# Shaping a minibinder for a two-component system response regulator

The starting design is a 73-residue minibinder with no settled position, as modelled, on its target, a two-component system response regulator. Every structure and binding outcome described here is computed, not measured.

Target sequence: MNAKHSLVSVIDDDESVRESLPDLLRAFGHGVETFASAEDFLLSKSIDTSDCLILDIGMPGMTGPELQRELKHRGKRTPIVFITALKDDAVRLQLIAHGAVDCLFKPFSAAALQHALDAALRSP

Starting design: SFEEMIREDARKVLDNENLNPEDYRVERIEEKGGKAYVVLVSRKSGEKLEIVFHLPRRPGKPPAYRDPPREVQ

The predicted pose of the binder on its target:
């Protein structure tokens, strides 16, 4: 019986993130899709098929926190792991209080990302 | 430049580990095999710390992830 692969969507305007993370995520055993903007993600089928989002905070146009709110408004419960280049513990705590699984500061360790994804995909 | 970018990323890693970047100096930066190896030396103790960044294919872009820092000789 084949194991079902989780689909992780990466939403980040930074091309280097969209180039770097897929191989790492596939090594963790996940399927991967990438999006350069929140708007492109919202128009895609991945809004309904993703098992977890890796979501940048500071994107042009719709920001990561704004996408989190929009998804909640649409009734989507997909777990979110935020990533950011700016260390701001107050923002991190606010995002977790609004339901994010974790918020990782770039450049994050592969182990930290794996632990956050394991937590996001464990339940329920 | 590449070196300036890597020095800035090393500072971010130290800050994320709650270490003061001003307590460290960069002893060596080596680019090899798609990675940047950075050796830092504590100004206070002389102990060395290595950070390994995984570089994107495009030059001039900061890495998204790295190995955990580790003590070295």
């Amino acid at each position: 019986m084949n194991a079902k692969h989780s689909l992780v969507s990466v939403i980040d305007d930074d091309e280097s993130v969209r180039e770097s993370l897929p191989d790492l995520l596939r090594a963790f055993g996940h399927g991967v899709e990438t999006f350069a903007s929140a708007e492109d993600f919202l128009l895609s089928k991945s809004i309904d098929t993703s098992d977890c989002l890796i979501l940048d905070i500071g994107m042009p146009g719709m920001t990561g926190p704004e996408l989190q709110r929009e998804l909640k408004h649409r009734g989507k419960r997909t777990p979110i792991v935020f990533i950011t280049a700016l260390k701001d513990d107050a923002v991190r705590l606010q995002l977790i209080a609004h339901g994010a699984v974790d918020c990782l500061f770039k450049p994050f360790s592969a182990a930290a990302l794996q632990h956050a994804l394991d937590a996001a995909l464990r339940s329920p | 430049s590449f070196e300036e970018m890597i020095r800035e990323d090393a500072r971010k890693v130290l800050d994320n580990e709650n270490l003061n970047p001003e307590d460290y100096r960069v002893e060596r930066i080596e680019e090899k095999g798609g990675k940047a190896y950075v050796v830092l030396v504590s100004r206070k103790s002389g102990e060395k710390l290595e950070i390994v960044f995984h570089l994107p294919r495009r030059p001039g872009k900061p890495p998204a992830y790295r190995d955990p820092p580790r003590e070295v000789q």

Each trial makes one or more swaps in the incumbent, the best design so far, and compares the variant with it.

## Trial 1

Q: Rank the binder loop swap Y65F against the incumbent: which is predicted to bind the target more strongly?

A: The incumbent is predicted to be stronger, so Y65 stays. Phenylalanine keeps the aromatic ring and drops the hydroxyl. Neither design is placed reliably on the target, so the loss cannot be traced to a contact.

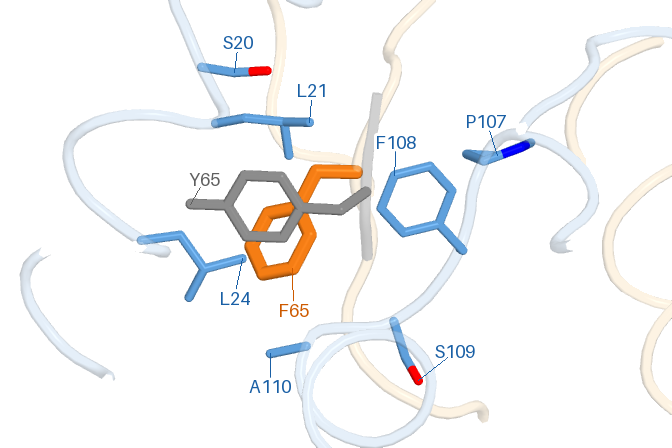
Y65F, with the old side chain in gray, the new one in orange and target residues, including L24, F108 and A110, in blue. The close-ups each come from a single predicted structure, whose polar contacts are dashed; only those that persist from model to model count as bonds in the text.

## Trial 2

Q: Is the variant with R58K, in a binder loop, predicted to be a poorer binder than the incumbent?

A: No, it is computed to be about equivalent, and R58 stays. Both side chains are positively charged. The incumbent has no dependable placement, while the variant's K58 forms a salt bridge with target E15, but that pairing brings no clear advantage.

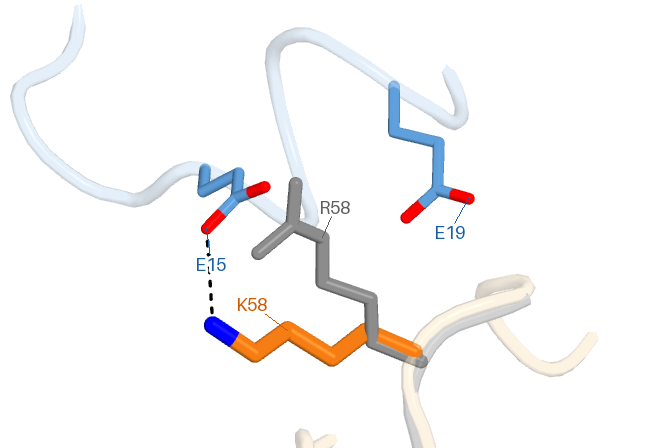
R58K beside target E15 and E19.

## Trial 3

Q: Tell me whether K12D, in the binder's first helix, leaves predicted binding better or worse than the incumbent's.

A: Worse, by prediction. A long, positive side chain becomes a short, negative one that is generally less suited to a helix. With both placements uncertain, there is no telling whether charge or shape is responsible. K12 is kept.

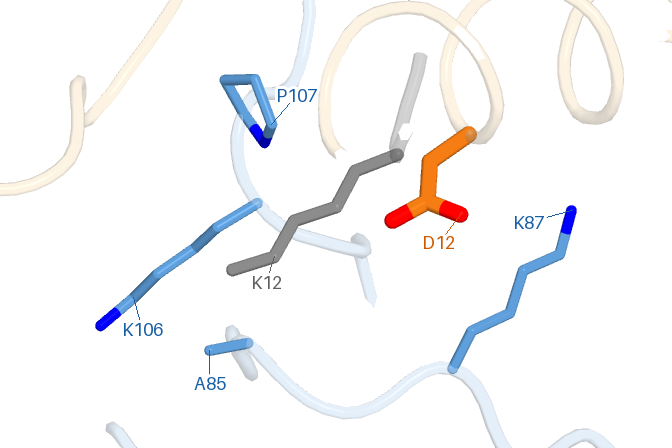
K12D with target K87, K106 and P107.

## Trial 4

Q: Claim: the binder loop swap P56F gives a better predicted binder than the incumbent. Agree or disagree?

A: Disagree; it is expected to bind worse, and P56 remains. Proline restrains the backbone, whereas phenylalanine frees it and adds a bulky ring. A looser loop might be the cost, but neither design docks consistently enough to offer evidence.

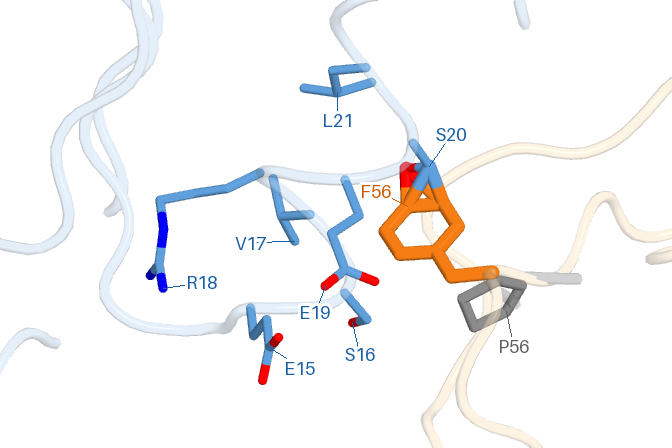
P56F with target S16, V17, S20 and their neighbors.

## Trial 5

Q: Rank D15N, in the binder's first helix, plus R66G, in a loop, against the incumbent: which is modelled as stronger?

A: The incumbent is modelled as stronger, and both swaps are dropped. One removes a negative charge; the other replaces a long, positive residue with flexible glycine. There are no trustworthy contacts before or after, and the effects cannot be separated.

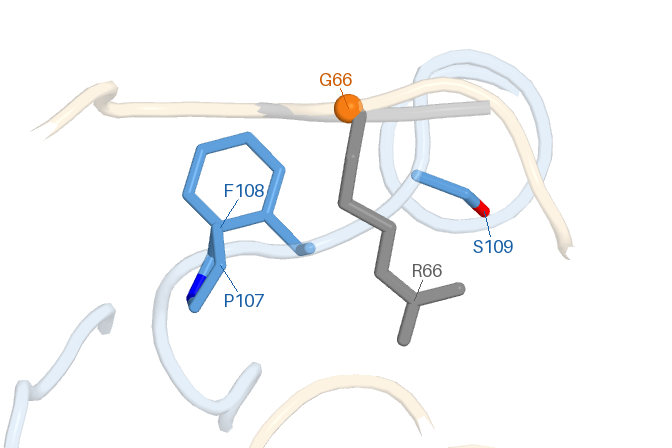
R66G with target P107, F108 and S109.

## Trial 6

Q: Is the binder loop variant Y65M expected to bind more poorly than the incumbent?

A: Yes, it is a poorer binder in the prediction. A flexible, nonpolar chain replaces the aromatic ring, and the binder's position stays unresolved. Since phenylalanine also loses here, tyrosine's ring and hydroxyl together may matter. Y65 stays.

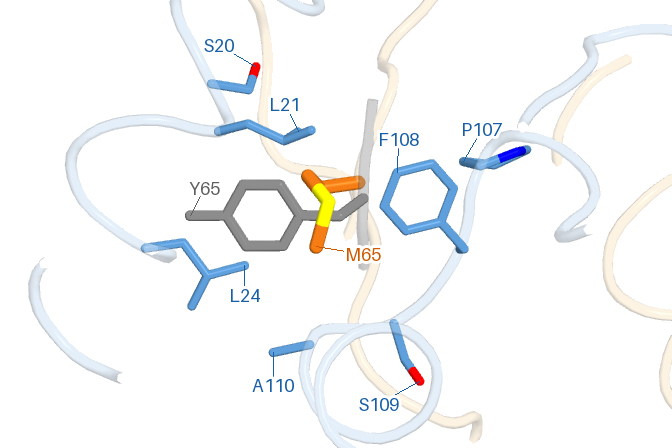
Y65M with target L21, L24, F108 and A110.

## Trial 7

Q: Does the binder loop swap A64M leave computed binding better or worse than the incumbent's?

A: Computed binding is worse, so A64 is retained. Methionine offers more hydrophobic surface than alanine's methyl group, yet the binder finds no definite seat with either. No contact accounts for the decline.

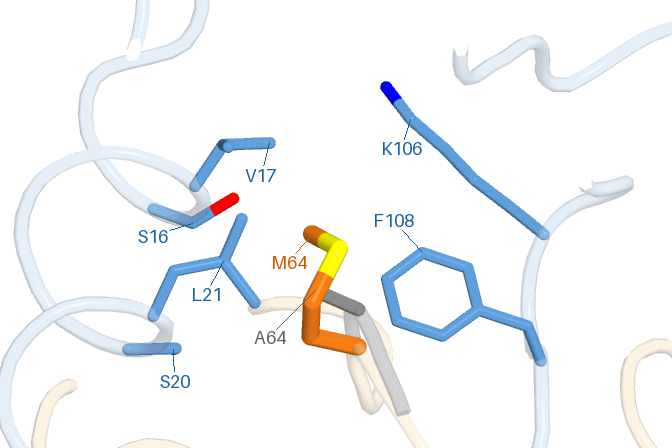
A64M with target V17, L21, K106 and F108.

## Trial 8

Q: Claim: P62Y, in a binder loop, improves predicted binding over the incumbent. Agree or disagree?

A: Disagree; the variant is predicted to bind worse. Tyrosine adds a ring and a hydrogen-bonding group at the expense of proline's rigidity. How either version meets the target is unclear, so the cause remains open. P62 stays.

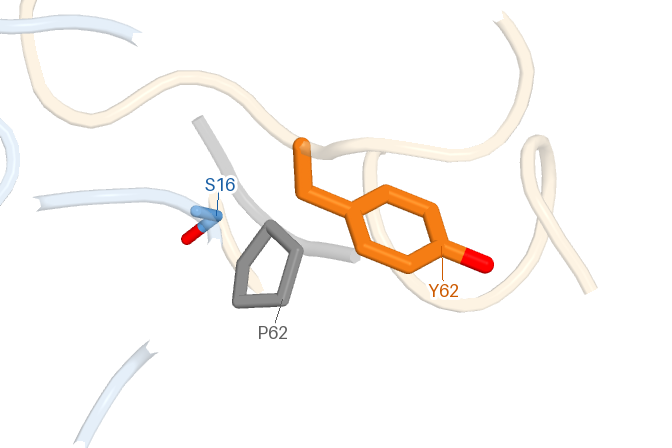
P62Y with target S16.

## Trial 9

Q: Rank N16E, in the binder's first helix, against the incumbent: which has the stronger predicted binding?

A: The prediction favors the incumbent, which keeps N16. The swap lengthens the side chain and turns a neutral amide into a negative carboxylate. Neither design has a well-defined interface to explain the difference.

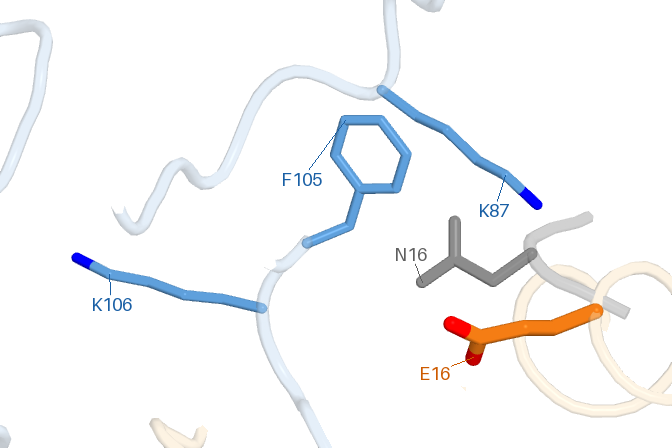
N16E with target K87, F105 and K106.

## Trial 10

Q: Is the variant with N16Q, in the binder's first helix, and A64L, in a loop, a poorer predicted binder than the incumbent?

A: No, it is predicted to be far better, and it becomes the incumbent with both swaps. A binder that had no clear position now has one. Its Q16 rests against target F105 and hydrogen-bonds to the backbone of F105 and K106. Its L64 nestles among target V17, L21, K106 and F108, and makes a backbone-to-backbone hydrogen bond with F108.

Branched, nonpolar leucine plausibly fits this largely hydrophobic patch, while glutamine can donate hydrogen bonds that glutamate cannot. The earlier loss with A64M suggests that hydrophobic bulk alone is not enough. Because the swaps arrive together, neither gets sole credit.

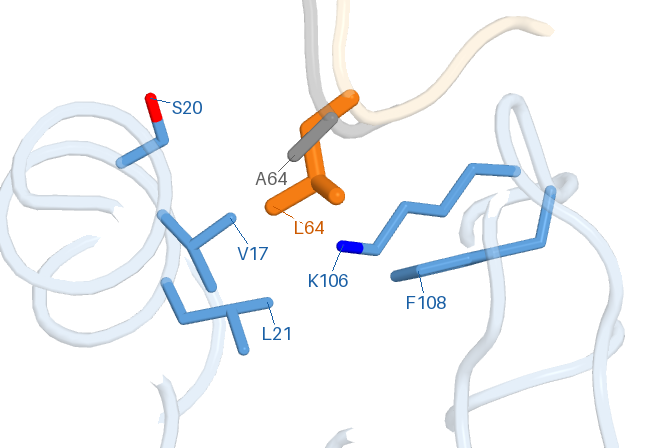
A64L among target V17, S20, L21, K106 and F108.

## Trial 11

Q: Tell me whether the binder loop swap L64G leaves modelled binding better or worse than the incumbent's.

A: Far worse, as modelled, so L64 stays. Glycine has no side chain to set against target V17, L21, K106 and F108, and the binder's placement becomes uncertain again, even with Q16 present. This suggests that leucine is an anchor, although glycine's flexibility may also unsettle the backbone hydrogen bond to F108.

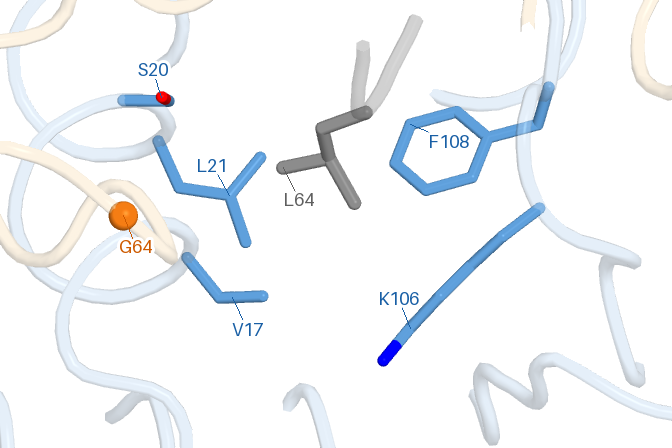
L64G, with the variant laid onto the earlier design's pose, near target V17, L21, K106 and F108.

## Trial 12

Q: Claim: the binder loop swaps R58K and Y65F together give a better predicted binder than the incumbent. Agree or disagree?

A: Disagree; predicted binding is worse, and neither is kept. Binder R58 lies against target E15 and E19 and forms salt bridges with them, whereas K58 only grazes E15. Binder F65 keeps tyrosine's contacts with target L24 and F108, adds S20 and L21, and loses A110.

Elsewhere, binder K61 gains a salt bridge with target D14, but binder R57 loses one with target D23. Binder D9 and R66 also lose their packing against target P107 and S109, respectively. The losses may outweigh the gains, though the blame cannot be assigned to one swap.

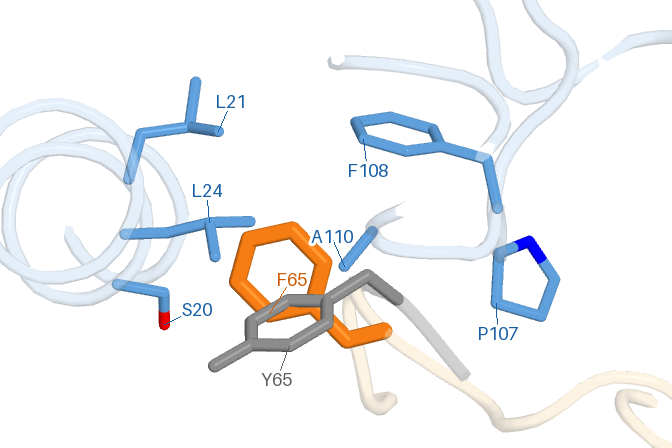
Y65F with target S20, L21, L24, F108 and A110.

## Trial 13

Q: Rank the binder loop swap R66Y against the incumbent: which is expected to bind more strongly?

A: The variant appears stronger in the prediction and becomes the incumbent. Like arginine, Y66 lies along target P107, F108 and S109, with backbone-to-backbone hydrogen bonds to F108 and A110. It gives up arginine's hydrogen bond to the P107 backbone.

Binder L64 now also reaches target S20. Meanwhile, binder D15 stops packing against target K87, and binder Q16 loses its hydrogen bonds to the target backbone at F105 and K106. A flat ring may cover this target loop better than a flexible, charged chain, but the contacts alone do not explain the gain.

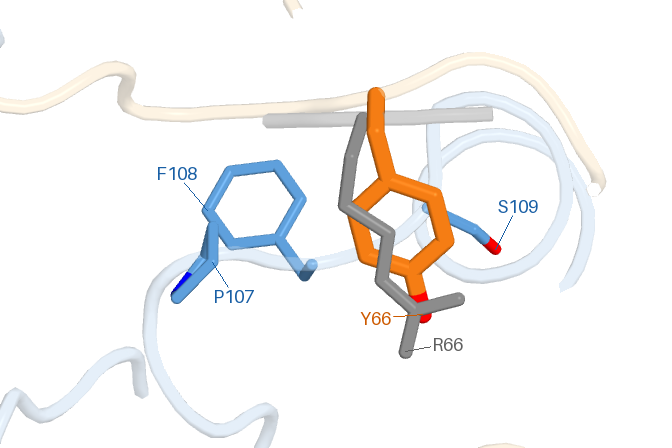
R66Y alongside target P107, F108 and S109.

## Trial 14

Q: Is the variant with Q16K, in the binder's first helix, computed to be a poorer binder than the incumbent?

A: Yes, its computed binding is poorer, and Q16 stays. In the incumbent, Q16 hydrogen-bonds to the backbone of target P107. K16 does so too and adds a bond to the F105 backbone, but binder K12 loses its packing against P107, and binder R58 its salt bridge with target E19. Glutamate also loses here, in the starting design, so a neutral amide may suit this position better than either charge.

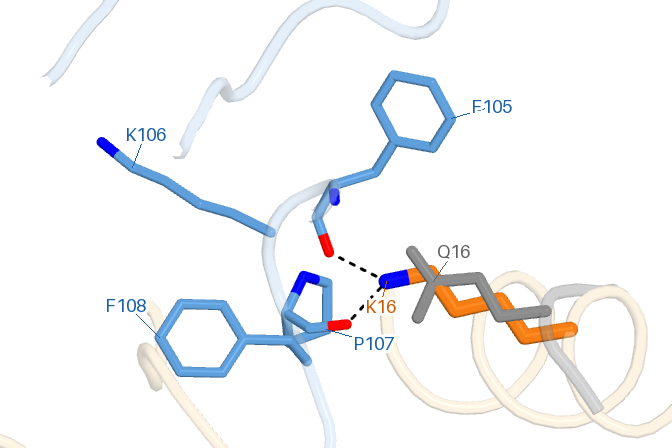
Q16K with target F105, K106, P107 and F108.

## Trial 15

Q: Tell me whether P68S, in a binder loop, makes predicted binding better or worse than the incumbent's.

A: Better, by prediction, and S68 is carried into the new incumbent. Proline and serine both merely brush target A111, so the contacts do not explain the result. Serine may let the nearby backbone settle more comfortably, but that is conjecture.

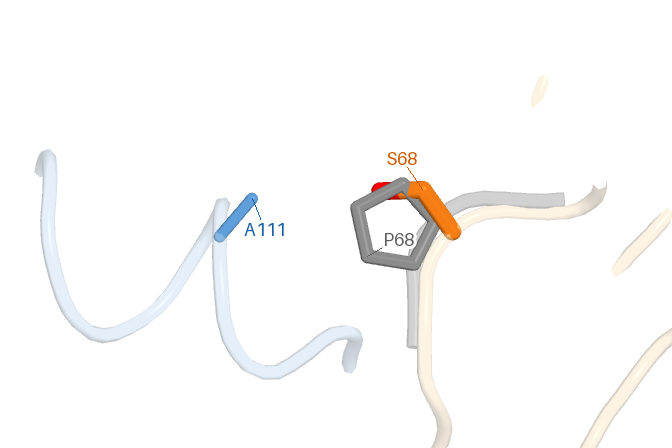
P68S beside target A111.

## Trial 16

Q: Claim: with the binder loop swaps P56F and Y65W, modelled binding surpasses the incumbent's. Agree or disagree?

A: Disagree; it is modelled as worse, and both are dropped. Binder P56 touches target S16, while F56 spreads onto V17 and S20 as well. Binder W65 keeps tyrosine's contacts with target L24 and F108 and also reaches S20. Binder K61 gains a salt bridge with target D14, but binder L64 loses touch with S20.

The larger rings may crowd the leucine anchor. P56F also loses alone in the starting design, so tryptophan's own effect is unknown.

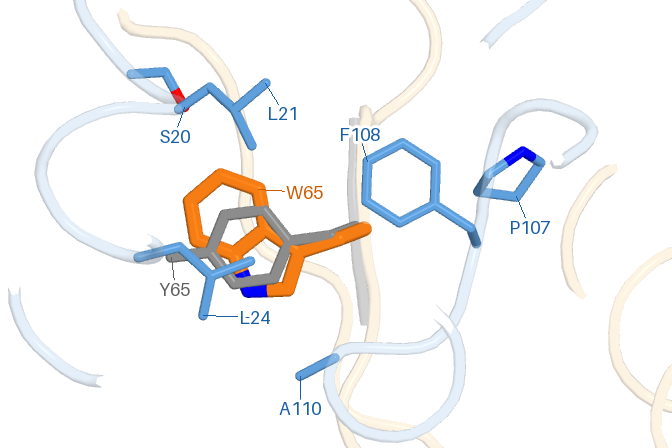
Y65W with target S20, L24 and F108.

## Trial 17

Q: Rank V13L, in the binder's first helix, against the incumbent: which is predicted to hold the target more strongly?

A: The incumbent is predicted to bind more strongly and keeps V13. Valine makes only glancing contact with target P107, and leucine, although longer, makes no consistent target contact. The cost could lie in the binder's own packing, since so faint a contact explains little.

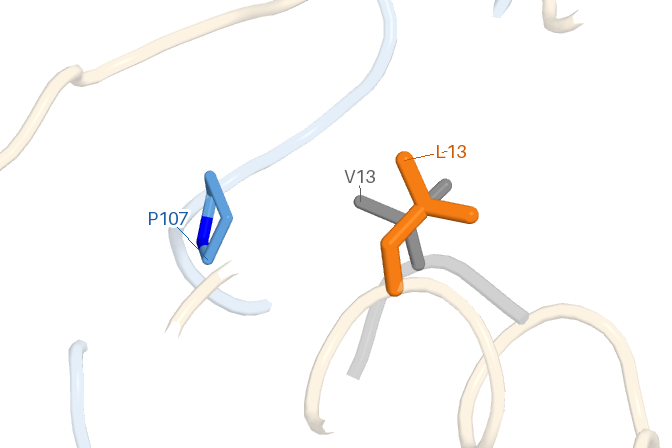
V13L with target P107.

## Trial 18

Q: Is the variant with D15E, in the binder's first helix, and Y66W, in a loop, a poorer predicted binder than the incumbent?

A: Yes, it is predicted to be poorer, and neither swap is kept. Binder E15 preserves aspartate's salt bridge with target K87. Binder W66 retains tyrosine's packing along target P107, F108 and S109 and its backbone hydrogen bonds with F108 and A110, and adds a hydrogen bond to the P107 backbone. These contacts do not account for the decline, and either larger side chain could be responsible.

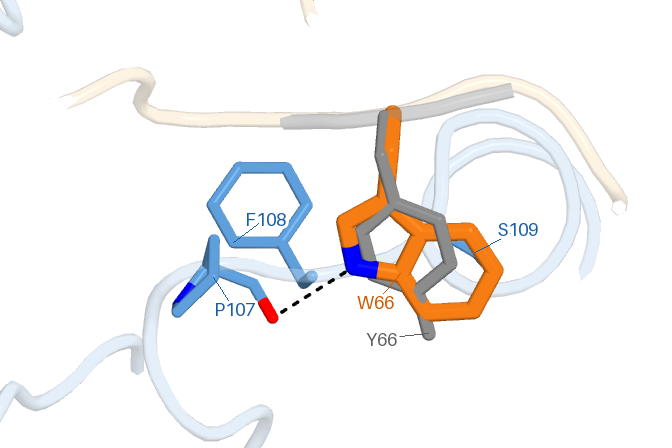
Y66W alongside target P107, F108 and S109.

## The best design overall

The best design comes from trial 15 and carries N16Q, A64L, R66Y and P68S. It is predicted to bind far better than the start, with a confidently modelled interface.

Final design: SFEEMIREDARKVLDQENLNPEDYRVERIEEKGGKAYVVLVSRKSGEKLEIVFHLPRRPGKPPLYYDSPREVQ

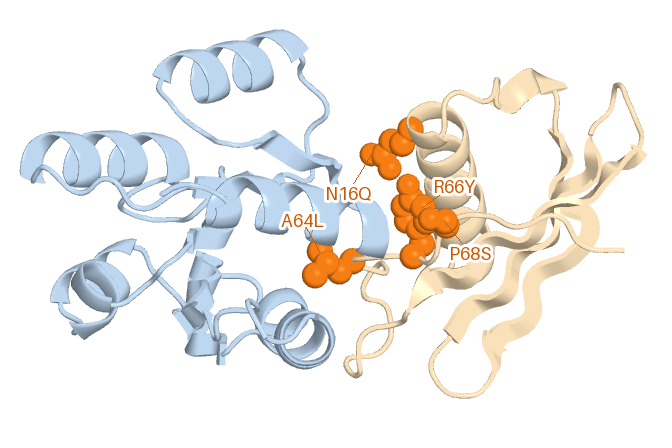
The whole final complex, with the target pale blue, the binder pale orange and the side chains that differ from the start as orange spheres.

## What this target wants from a binder

The predictions favor a binder loop that runs along target P107 to A110, with binder L64 and Y66 hydrogen-bonding backbone to backbone with that stretch. At binder position 64 they favor leucine, whose branched, nonpolar side chain sits among target V17, S20, L21, K106 and F108. They favor tyrosine at 65, against target L24 and F108, and at 66, over target P107, F108 and S109. Serine is preferred to proline at 68, for reasons that remain unclear.

Around this core, the binder's first helix sets D9 and K12 against target P107, offers the neutral amide of Q16 to the P107 backbone, and pairs acidic D15 with target K87. Binder P56 and K61 rest on target S16, and positively charged R58 forms a salt bridge with target E15.

The predictions disfavor glycine at binder position 64 most sharply, and also a charge at 16 and leucine at 13. Variants with bulkier rings at 56, 65 or 66 lose too, although the tryptophans are tried only in paired swaps. Added contacts alone are a poor guide here, since several variants gain them and are still predicted to bind worse.